# Talking Through a Nanobody for an S4 Domain Protein

Begin with a lysine. It sits on a helix of the target, an S4 domain protein from Eubacteriales, and its long side chain ends in a positive charge. An arginine on a loop adds a second one, and a pair of glycines offers a patch with almost no side chain at all. S4 domains are best known as small RNA-binding modules. Our binder is a nanobody, and the question throughout is which side chains suit this mixed surface.

Target sequence: MKEVKRVFIDTDFIKLDNLLKLGGIVQTGGQAKVMIQNGEVTLNGYTCEMRNKKIKNGDKVETPNHIIEVYYK

Starting nanobody: EVQLVESGGGLVQPGGSLRLSCAASGYTYSIDEVGWYRQAPGKGREFVAAITSGGKTYYADSVKGRFTISRDNSKNTVYLQMNSLRAEDTAVYYCAADTYGDDSDDYWGQGTQVTVSS

Co-folded model of the target and the binder:
């Protein structure tokens, strides 16, 4: 069972690579880049390979070991 | 805007050492992080090590204690010292740079082959 992480943003969006860092999935932007570009990340059920994809309130991002739910503060 | 060139790869016996270099040119003041990544045939790219502009370093668990990333700012060069090399370290090694504020830019080198074989 994947761990669910809830991430709260105070902006209109967060970029996918920054979301993975903020959520503690990876430590650096380069680590996020590799995970994303390897096709290991889905956005709302669809594979997303765009590290700069804008993630907004209500989006659900899934990685191999985590589910990230994004909420506006 | 940023160009990266890797060098230092080659053939080495198990237990041996190599030092990889990543020379940066162009608008190098924009660089926030330089990292080393590797790719074996038929596999995805794997994170190896990174150094930030502030000097903080990060390593994959598989290389901790064996590999050291460092930077020489006077030469705009990042190094990866690889010790105690194993067959499973065989891969093409790439350096890549992330830049400040310009979130759409990915800069990669051409890659340098490291082969660990008897």
């Amino acid at each position: 069972m994947k761990e669910v992480k809830r991430v709260f943003i105070d902006t209109d969006f967060i970029k996918l690579d920054n979301l993975l860092k903020l959520g503690g999935i990876v430590q650096t932007g380069g680590q996020a880049k590799v995970m994303i570009q390897n096709g290991e990340v889905t956005l709302n059920g669809y594979t997303c390979e765009m590290r700069n994809k804008k993630i907004k309130n209500g989006d659900k991002v899934e990685t191999p070991n985590h589910i990230i739910e994004v909420y506006y503060k | 805007e940023v160009q990266l060139v890797e060098s230092g790869g080659g053939l080495v016996q198990p237990g041996g050492s190599l030092r990889l270099s990543c020379a940066a040119s162009g608008y190098t003041y924009s660089i926030d992080e330089v990292g080393w990544y590797r790719q074996a045939p038929g596999k995805g790219r794997e994170f190896v090590a990174a150094i930030t502009s502030g000097g903080k370093t990060y390593y994959a668990d598989s290389v901790k204690g064996r590999f050291t990333i460092s930077r020489d700012n006077s030469k705009n060069t990042v190094y990866l010292q690889m010790n105690s090399l194993r067959a499973e370290d065989t891969a093409v090694y790439y350096c890549a740079a992330d830049t400040y504020g310009d979130d759409s830019d990915d800069y990669w080198g051409q890659g340098t082959q490291v082969t660990v074989s008897s």

In these numbers the lysine is K33, the arginine R51 and the glycines G29 and G30. Q27 and T28 lie on a loop beside them; Q31, V34 and Q37 are helical. Every structure and every verdict here is a model's prediction about the interface; nothing has been measured at the bench. The starting nanobody has no confident modelled pose, so at first we can discuss its residues but not their contacts. Each design mutates the working design, meaning the best so far.

1. The first design combines Y58→H in CDR2 with A97→E and S104→T in CDR3. It is predicted to bind more weakly, so the starting nanobody remains the working design. H58 is a smaller aromatic ring, E97 adds a negative charge, and T104 keeps a hydroxyl while adding a methyl. With no confident pose before or after, the model gives no contact-based reason, and the three mutations cannot be separated.

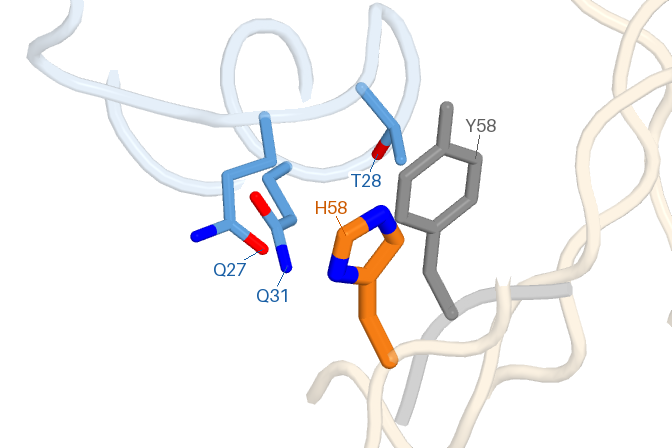
Y58→H on the binder, old side chain gray and new one orange, with target residues Q27, T28 and Q31 in blue. Here and below, any dashes link polar atoms that lie close in one sampled model; the text counts only contacts that most of the models share.

2. Next come E33→T in CDR1 and D103→Q in CDR3. The calculation disfavors the pair, and the working design stays put. Both mutations remove a negative charge: threonine is short and neutral, while glutamine is polar and neutral. Losing acids could matter against a target site that carries K33 and R51, but that is only an inference, since neither version has a confident pose.

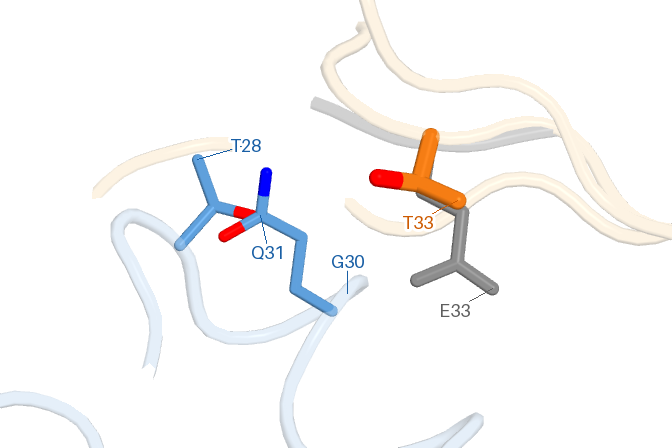
E33→T on the binder, the old binder laid onto the new pose, with target residues T28, G30 and Q31.

3. This design pairs Y58→W with D103→G. The predicted effect is negative, and neither mutation is kept. W58 is a larger aromatic than the tyrosine in CDR2, while G103 strips the side chain from a CDR3 position and makes the backbone more flexible. Either change could be responsible; without a confident pose, the contacts cannot tell us which.

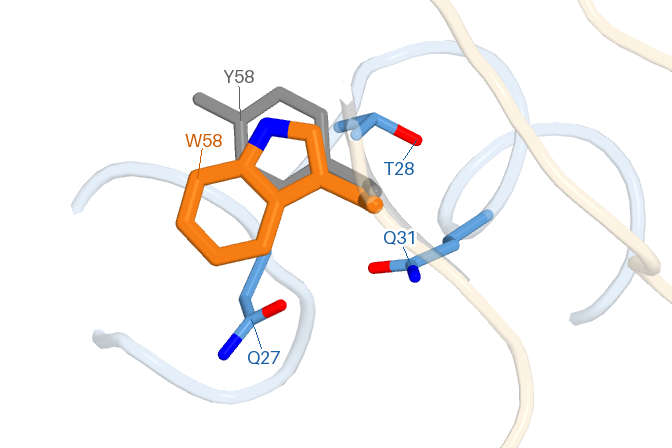
Y58→W on the binder, with target residues Q27, T28 and Q31.

4. Here Y58→T joins D103→Q. The design is expected to hurt binding, and we return again to the starting nanobody. T58 gives up the aromatic ring for a small polar side chain, and Q103 swaps an acid for a neutral amide. Once more there is no confident pose to explain the result, or to divide it between CDR2 and CDR3.

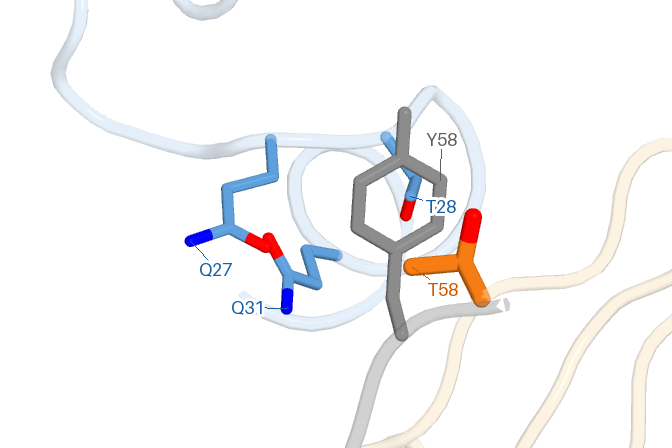
Y58→T on the binder, with target residues Q27, T28 and Q31.

5. Three mutations arrive together: Y58→F in CDR2, and D98→R and S104→N in CDR3. The complex is predicted to be destabilized, so none is carried forward. F58 keeps the ring but drops the hydroxyl, and N104 exchanges a hydroxyl for an amide. The boldest change is R98, which turns a negative charge positive. Repulsion from the target's own positive charges is a possible reason, though no confident pose supports it.

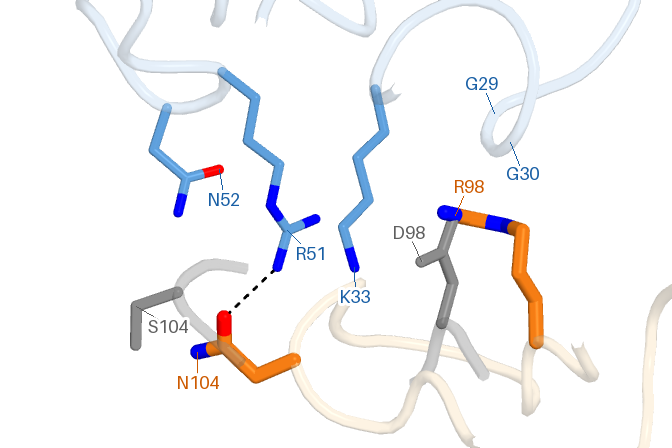
D98→R and S104→N on the binder, with target residues G29, G30, K33, R51 and N52.

6. Now D98→H and D102→N, both in CDR3. This design is predicted to bind far more tightly, and it becomes the working design. The old aspartates had no confident contacts. In the new model, H98 packs against the target's G30, and N102 hydrogen-bonds to K15 and N52. A plausible reason is that the histidine ring covers bare glycine surface better than a small charged acid does. The mutations came together, so neither earns sole credit.

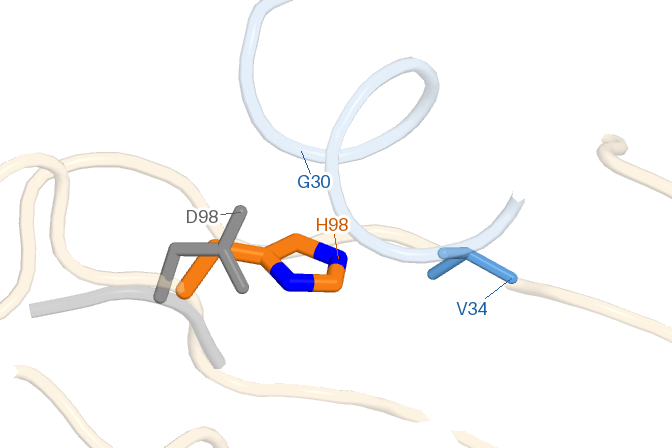
D98→H on the binder, the old binder laid onto the new pose, with target residues G30 and V34.

7. With contacts to read, the next design makes Y58→G and D105→E. It is strongly disfavored by the calculation, and the working design is unchanged. Y58 had packed against the target's Q27 and T28, while D105 made only slight contact with K33. Neither new residue has a confident pose. Glycine has no side chain to replace the tyrosine's packing, which probably contributes; E105 keeps the charge but is longer, and its share is unknown.

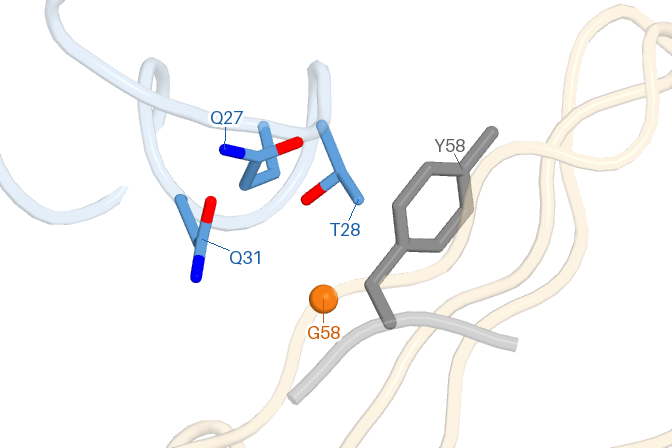
Y58→G on the binder, with target residues Q27, T28 and Q31.

8. This one combines E33→D in CDR1 with G101→Y in CDR3. The predicted effect is strongly negative, and both mutations are dropped. In the working design, E33 packs against T28, hydrogen-bonds to it, and also hydrogen-bonds to the backbone of G30. G101 uses its own backbone to hydrogen-bond to R51. The confident pose disappears. Aspartate has the same charge as glutamate but is shorter, so reach may matter at 33; the bulky Y101 may be equally to blame.

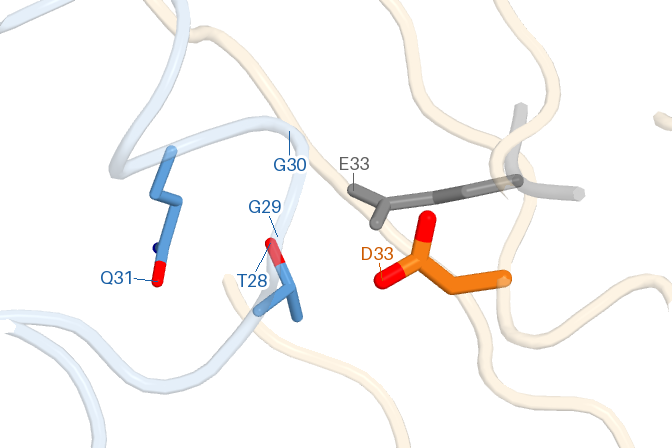
E33→D on the binder, with target residues T28, G29, G30 and Q31.

9. E33→T returns, this time with Y59→T in CDR2. The design is predicted to bind much more weakly, and we keep the working design. E33 had its contacts with T28 and G30 to lose, while Y59 made a backbone hydrogen bond to Q27. No confident pose survives. Threonine is shorter than glutamate and has no charge, which may explain part of the loss, but the change at 59 is not isolated.

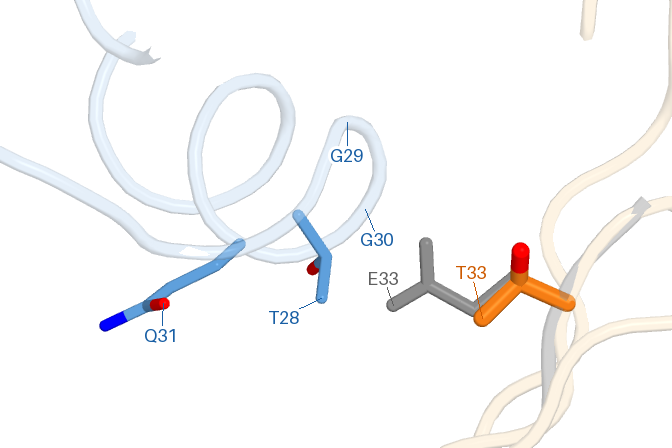
E33→T on the binder, the variant laid onto the earlier design's pose, with target residues T28, G29, G30 and Q31.

10. Y59→M and Y100→K come next, in CDR2 and CDR3. The pair is expected to hurt, and it is not carried forward. Y100 had packed against the target's G29 and formed a backbone hydrogen bond to R51; Y59 reached Q27 through its backbone. The new residues have no confident pose. K100 places a positive charge close to the positive R51, a likely source of repulsion, although M59 may also contribute.

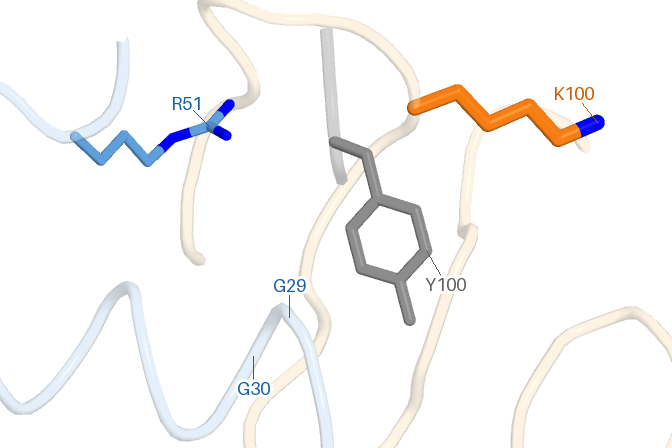
Y100→K on the binder, the variant laid onto the earlier design's pose, with target residues G29, G30 and R51.

11. E33→T appears once more, now beside Y59→S. This design is predicted to destabilize the complex severely, and the working design holds. The contacts at stake are E33 with T28 and G30, and the backbone of Y59 with Q27; again the confident pose is gone. The shorter, uncharged threonine remains a reasonable suspect, yet S59 also removes a large aromatic side chain, so the blame stays shared.

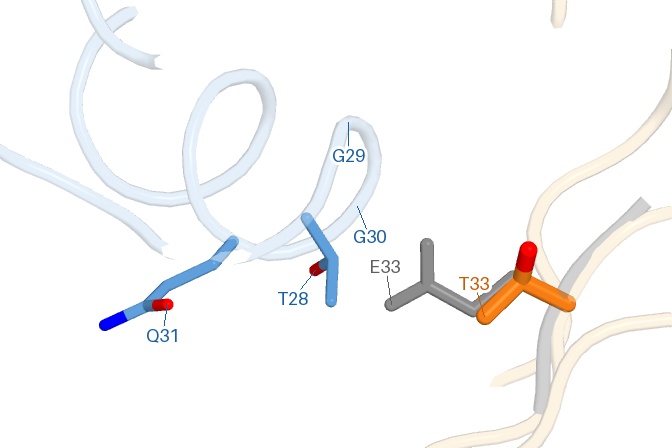
E33→T on the binder, the variant laid onto the earlier design's pose, with target residues T28, G29, G30 and Q31.

12. The mutations are E33→I and Y58→R. Together they are heavily disfavored by the calculation, and neither is kept. I33 has a greasy side chain that cannot form the hydrogen bonds E33 made to T28 and the backbone of G30. R58 replaces the aromatic that packed against Q27 and T28. The model finds no confident pose, and losing E33's polar contacts is one likely reason among others.

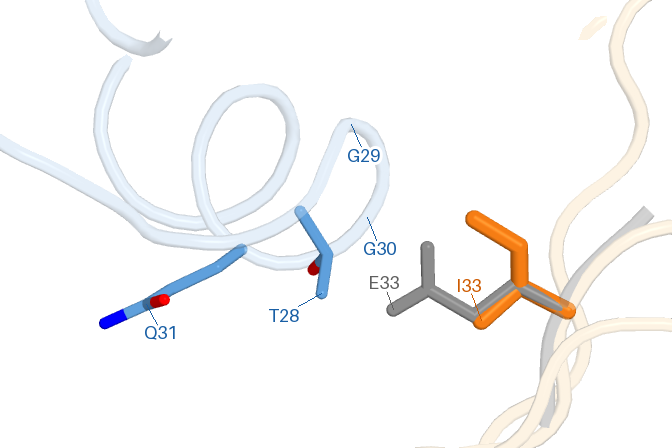
E33→I on the binder, the variant laid onto the earlier design's pose, with target residues T28, G29, G30 and Q31.

13. Three CDR3 mutations travel together: Y100→L, D105→K and D106→S. They are predicted to help, and this becomes the working design. L100 keeps both the packing on G29 and the backbone hydrogen bond to R51. K105 gains a backbone hydrogen bond to K33, where D105 had little contact. D106 had packed on K33 and formed a salt bridge with it; S106 keeps only a hydrogen bond. Those contacts do not clearly explain the gain, and no single mutation can claim it.

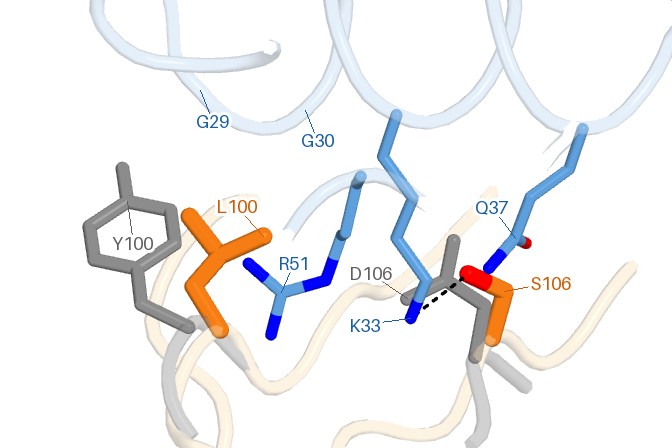
Y100→L and D106→S on the binder, with target residues G29, G30, K33, Q37 and R51.

14. Y58→F is tried alongside S104→L. The design is predicted to bind more weakly, so the working design stands. F58 still packs on Q27 and T28, as the tyrosine did. S104 had hydrogen-bonded to K33 and R51; L104 packs on R51 and hydrogen-bonds to K33 and Q37 through its backbone. Leucine's nonpolar side chain is probably a poorer partner for two positive charges, though the lost tyrosine hydroxyl may count too.

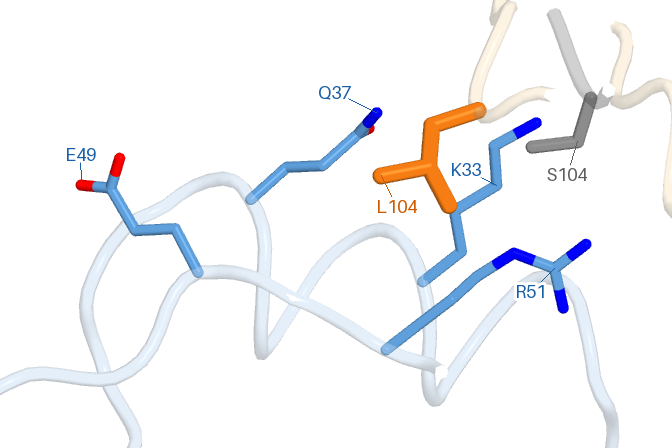
S104→L on the binder, with target residues K33, Q37, E49 and R51.

15. H98→F and S104→D are both in CDR3. The calculation favors them, and they enter the working design. H98 packed on G30 alone; F98 covers G30, K33 and V34. D104 replaces serine's hydrogen bonds with salt bridges to K33 and R51, and also packs on R51. Opposite charges at 104 and a larger nonpolar ring at 98 both make sense here, but the two effects are not separated.

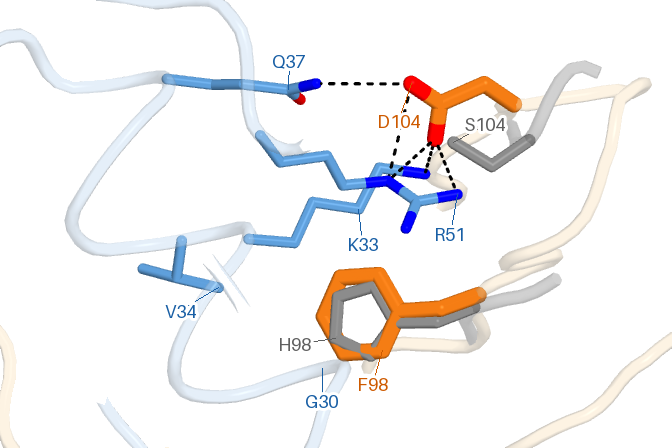
H98→F and S104→D on the binder, with target residues G30, K33, V34, Q37 and R51.

16. In CDR2, Y58→H meets Y59→N. The predicted effect is about neutral, so the working design is retained. H58 packs on Q27 and T28 just as Y58 did, and N59 preserves the backbone hydrogen bond to Q27. Unchanged contacts fit an unchanged prediction: histidine is still aromatic, and the bond at 59 does not come from the side chain.

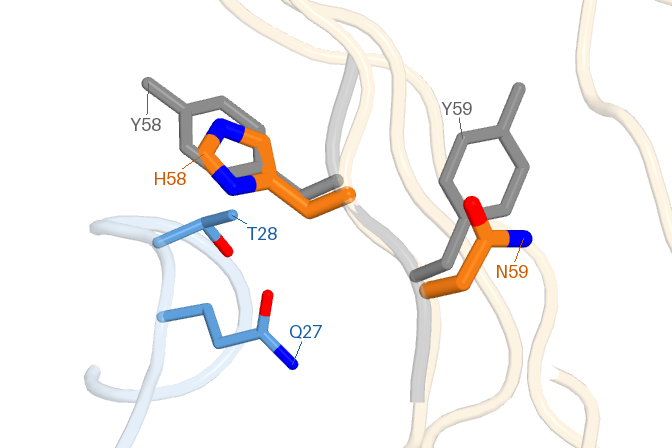
Y58→H and Y59→N on the binder, with target residues Q27 and T28.

17. This design makes F98→A, T99→S and L100→Y. It is predicted to bind far more weakly, and all three are rejected. A98 only grazes G30 and K33, and the packing on V34 is gone. S99 keeps the backbone hydrogen bond to K33. Y100 still packs on G29 but loses both its packing on R51 and its backbone bond to it, while S106 shifts its hydrogen bond from K33 to Q37. Alanine's small size likely costs much of the packing, though Y100 may share the blame.

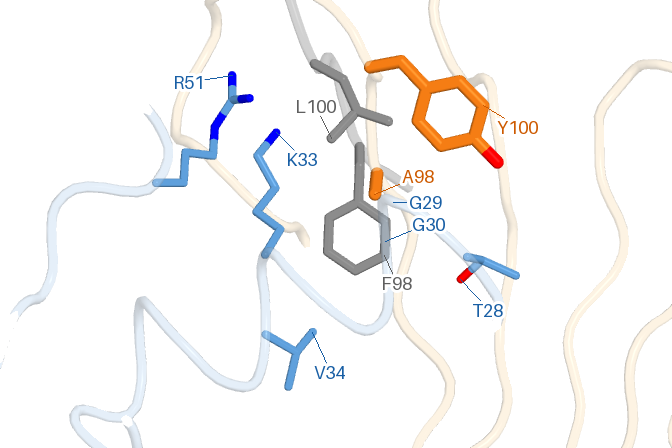
L100→Y and F98→A on the binder, with target residues T28, G29, G30, K33, V34 and R51.

The design from paragraph 15 therefore finishes as the best. It is predicted to bind far more tightly than the starting nanobody, with a modelled interface of only moderate confidence.

Final sequence: EVQLVESGGGLVQPGGSLRLSCAASGYTYSIDEVGWYRQAPGKGREFVAAITSGGKTYYADSVKGRFTISRDNSKNTVYLQMNSLRAEDTAVYYCAAFTLGNDDKSYWGQGTQVTVSS

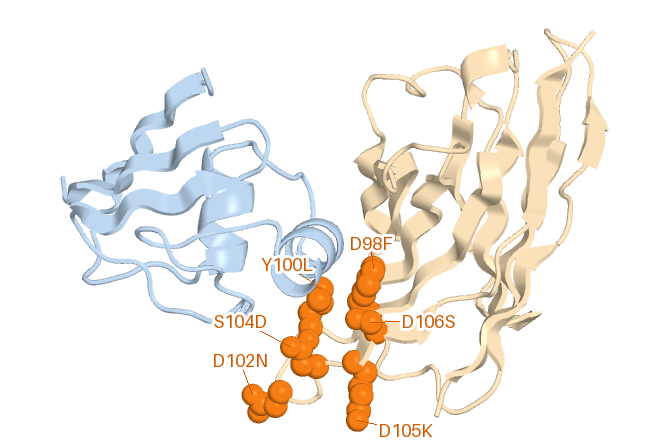
The whole final complex, target pale blue and binder pale orange, with side chains that differ from the start shown as orange spheres.

So what does this target want? At 98, the predictions favor a broad aromatic: phenylalanine over G30, K33 and V34, with histidine a useful step on the way. Arginine and alanine there both appear in disfavored designs. At 104, they favor an acid facing K33 and R51; serine serves, while threonine, asparagine and leucine all sit in weaker designs. At 33, glutamate looks worth keeping for T28 and G30, since threonine, aspartate and isoleucine each come with a predicted loss, always beside another mutation.

At 58, an aromatic that packs on Q27 and T28 is the safest choice. Tyrosine is never beaten, histidine can match it, and glycine, threonine and arginine fall in disfavored designs. Position 59 works through its backbone: asparagine is tolerated, but threonine, serine and methionine come with losses. Leucine is favored at 100, against G29 and R51, and glycine at 101 leaves the backbone free to meet R51. Framework residues Y37 and W108 pack on V34, and F47 on Q31.

Some of this remains unsettled. K105 and S106 arrived with L100, so their separate value is unknown, and N102 makes no contact listed in the final model despite arriving with the first large gain. What the predictions advise against is removing the ring at 98 or 58, shortening E33, or pointing new positive charge at K33 and R51. K105 is the instructive exception, because it meets K33 through its backbone.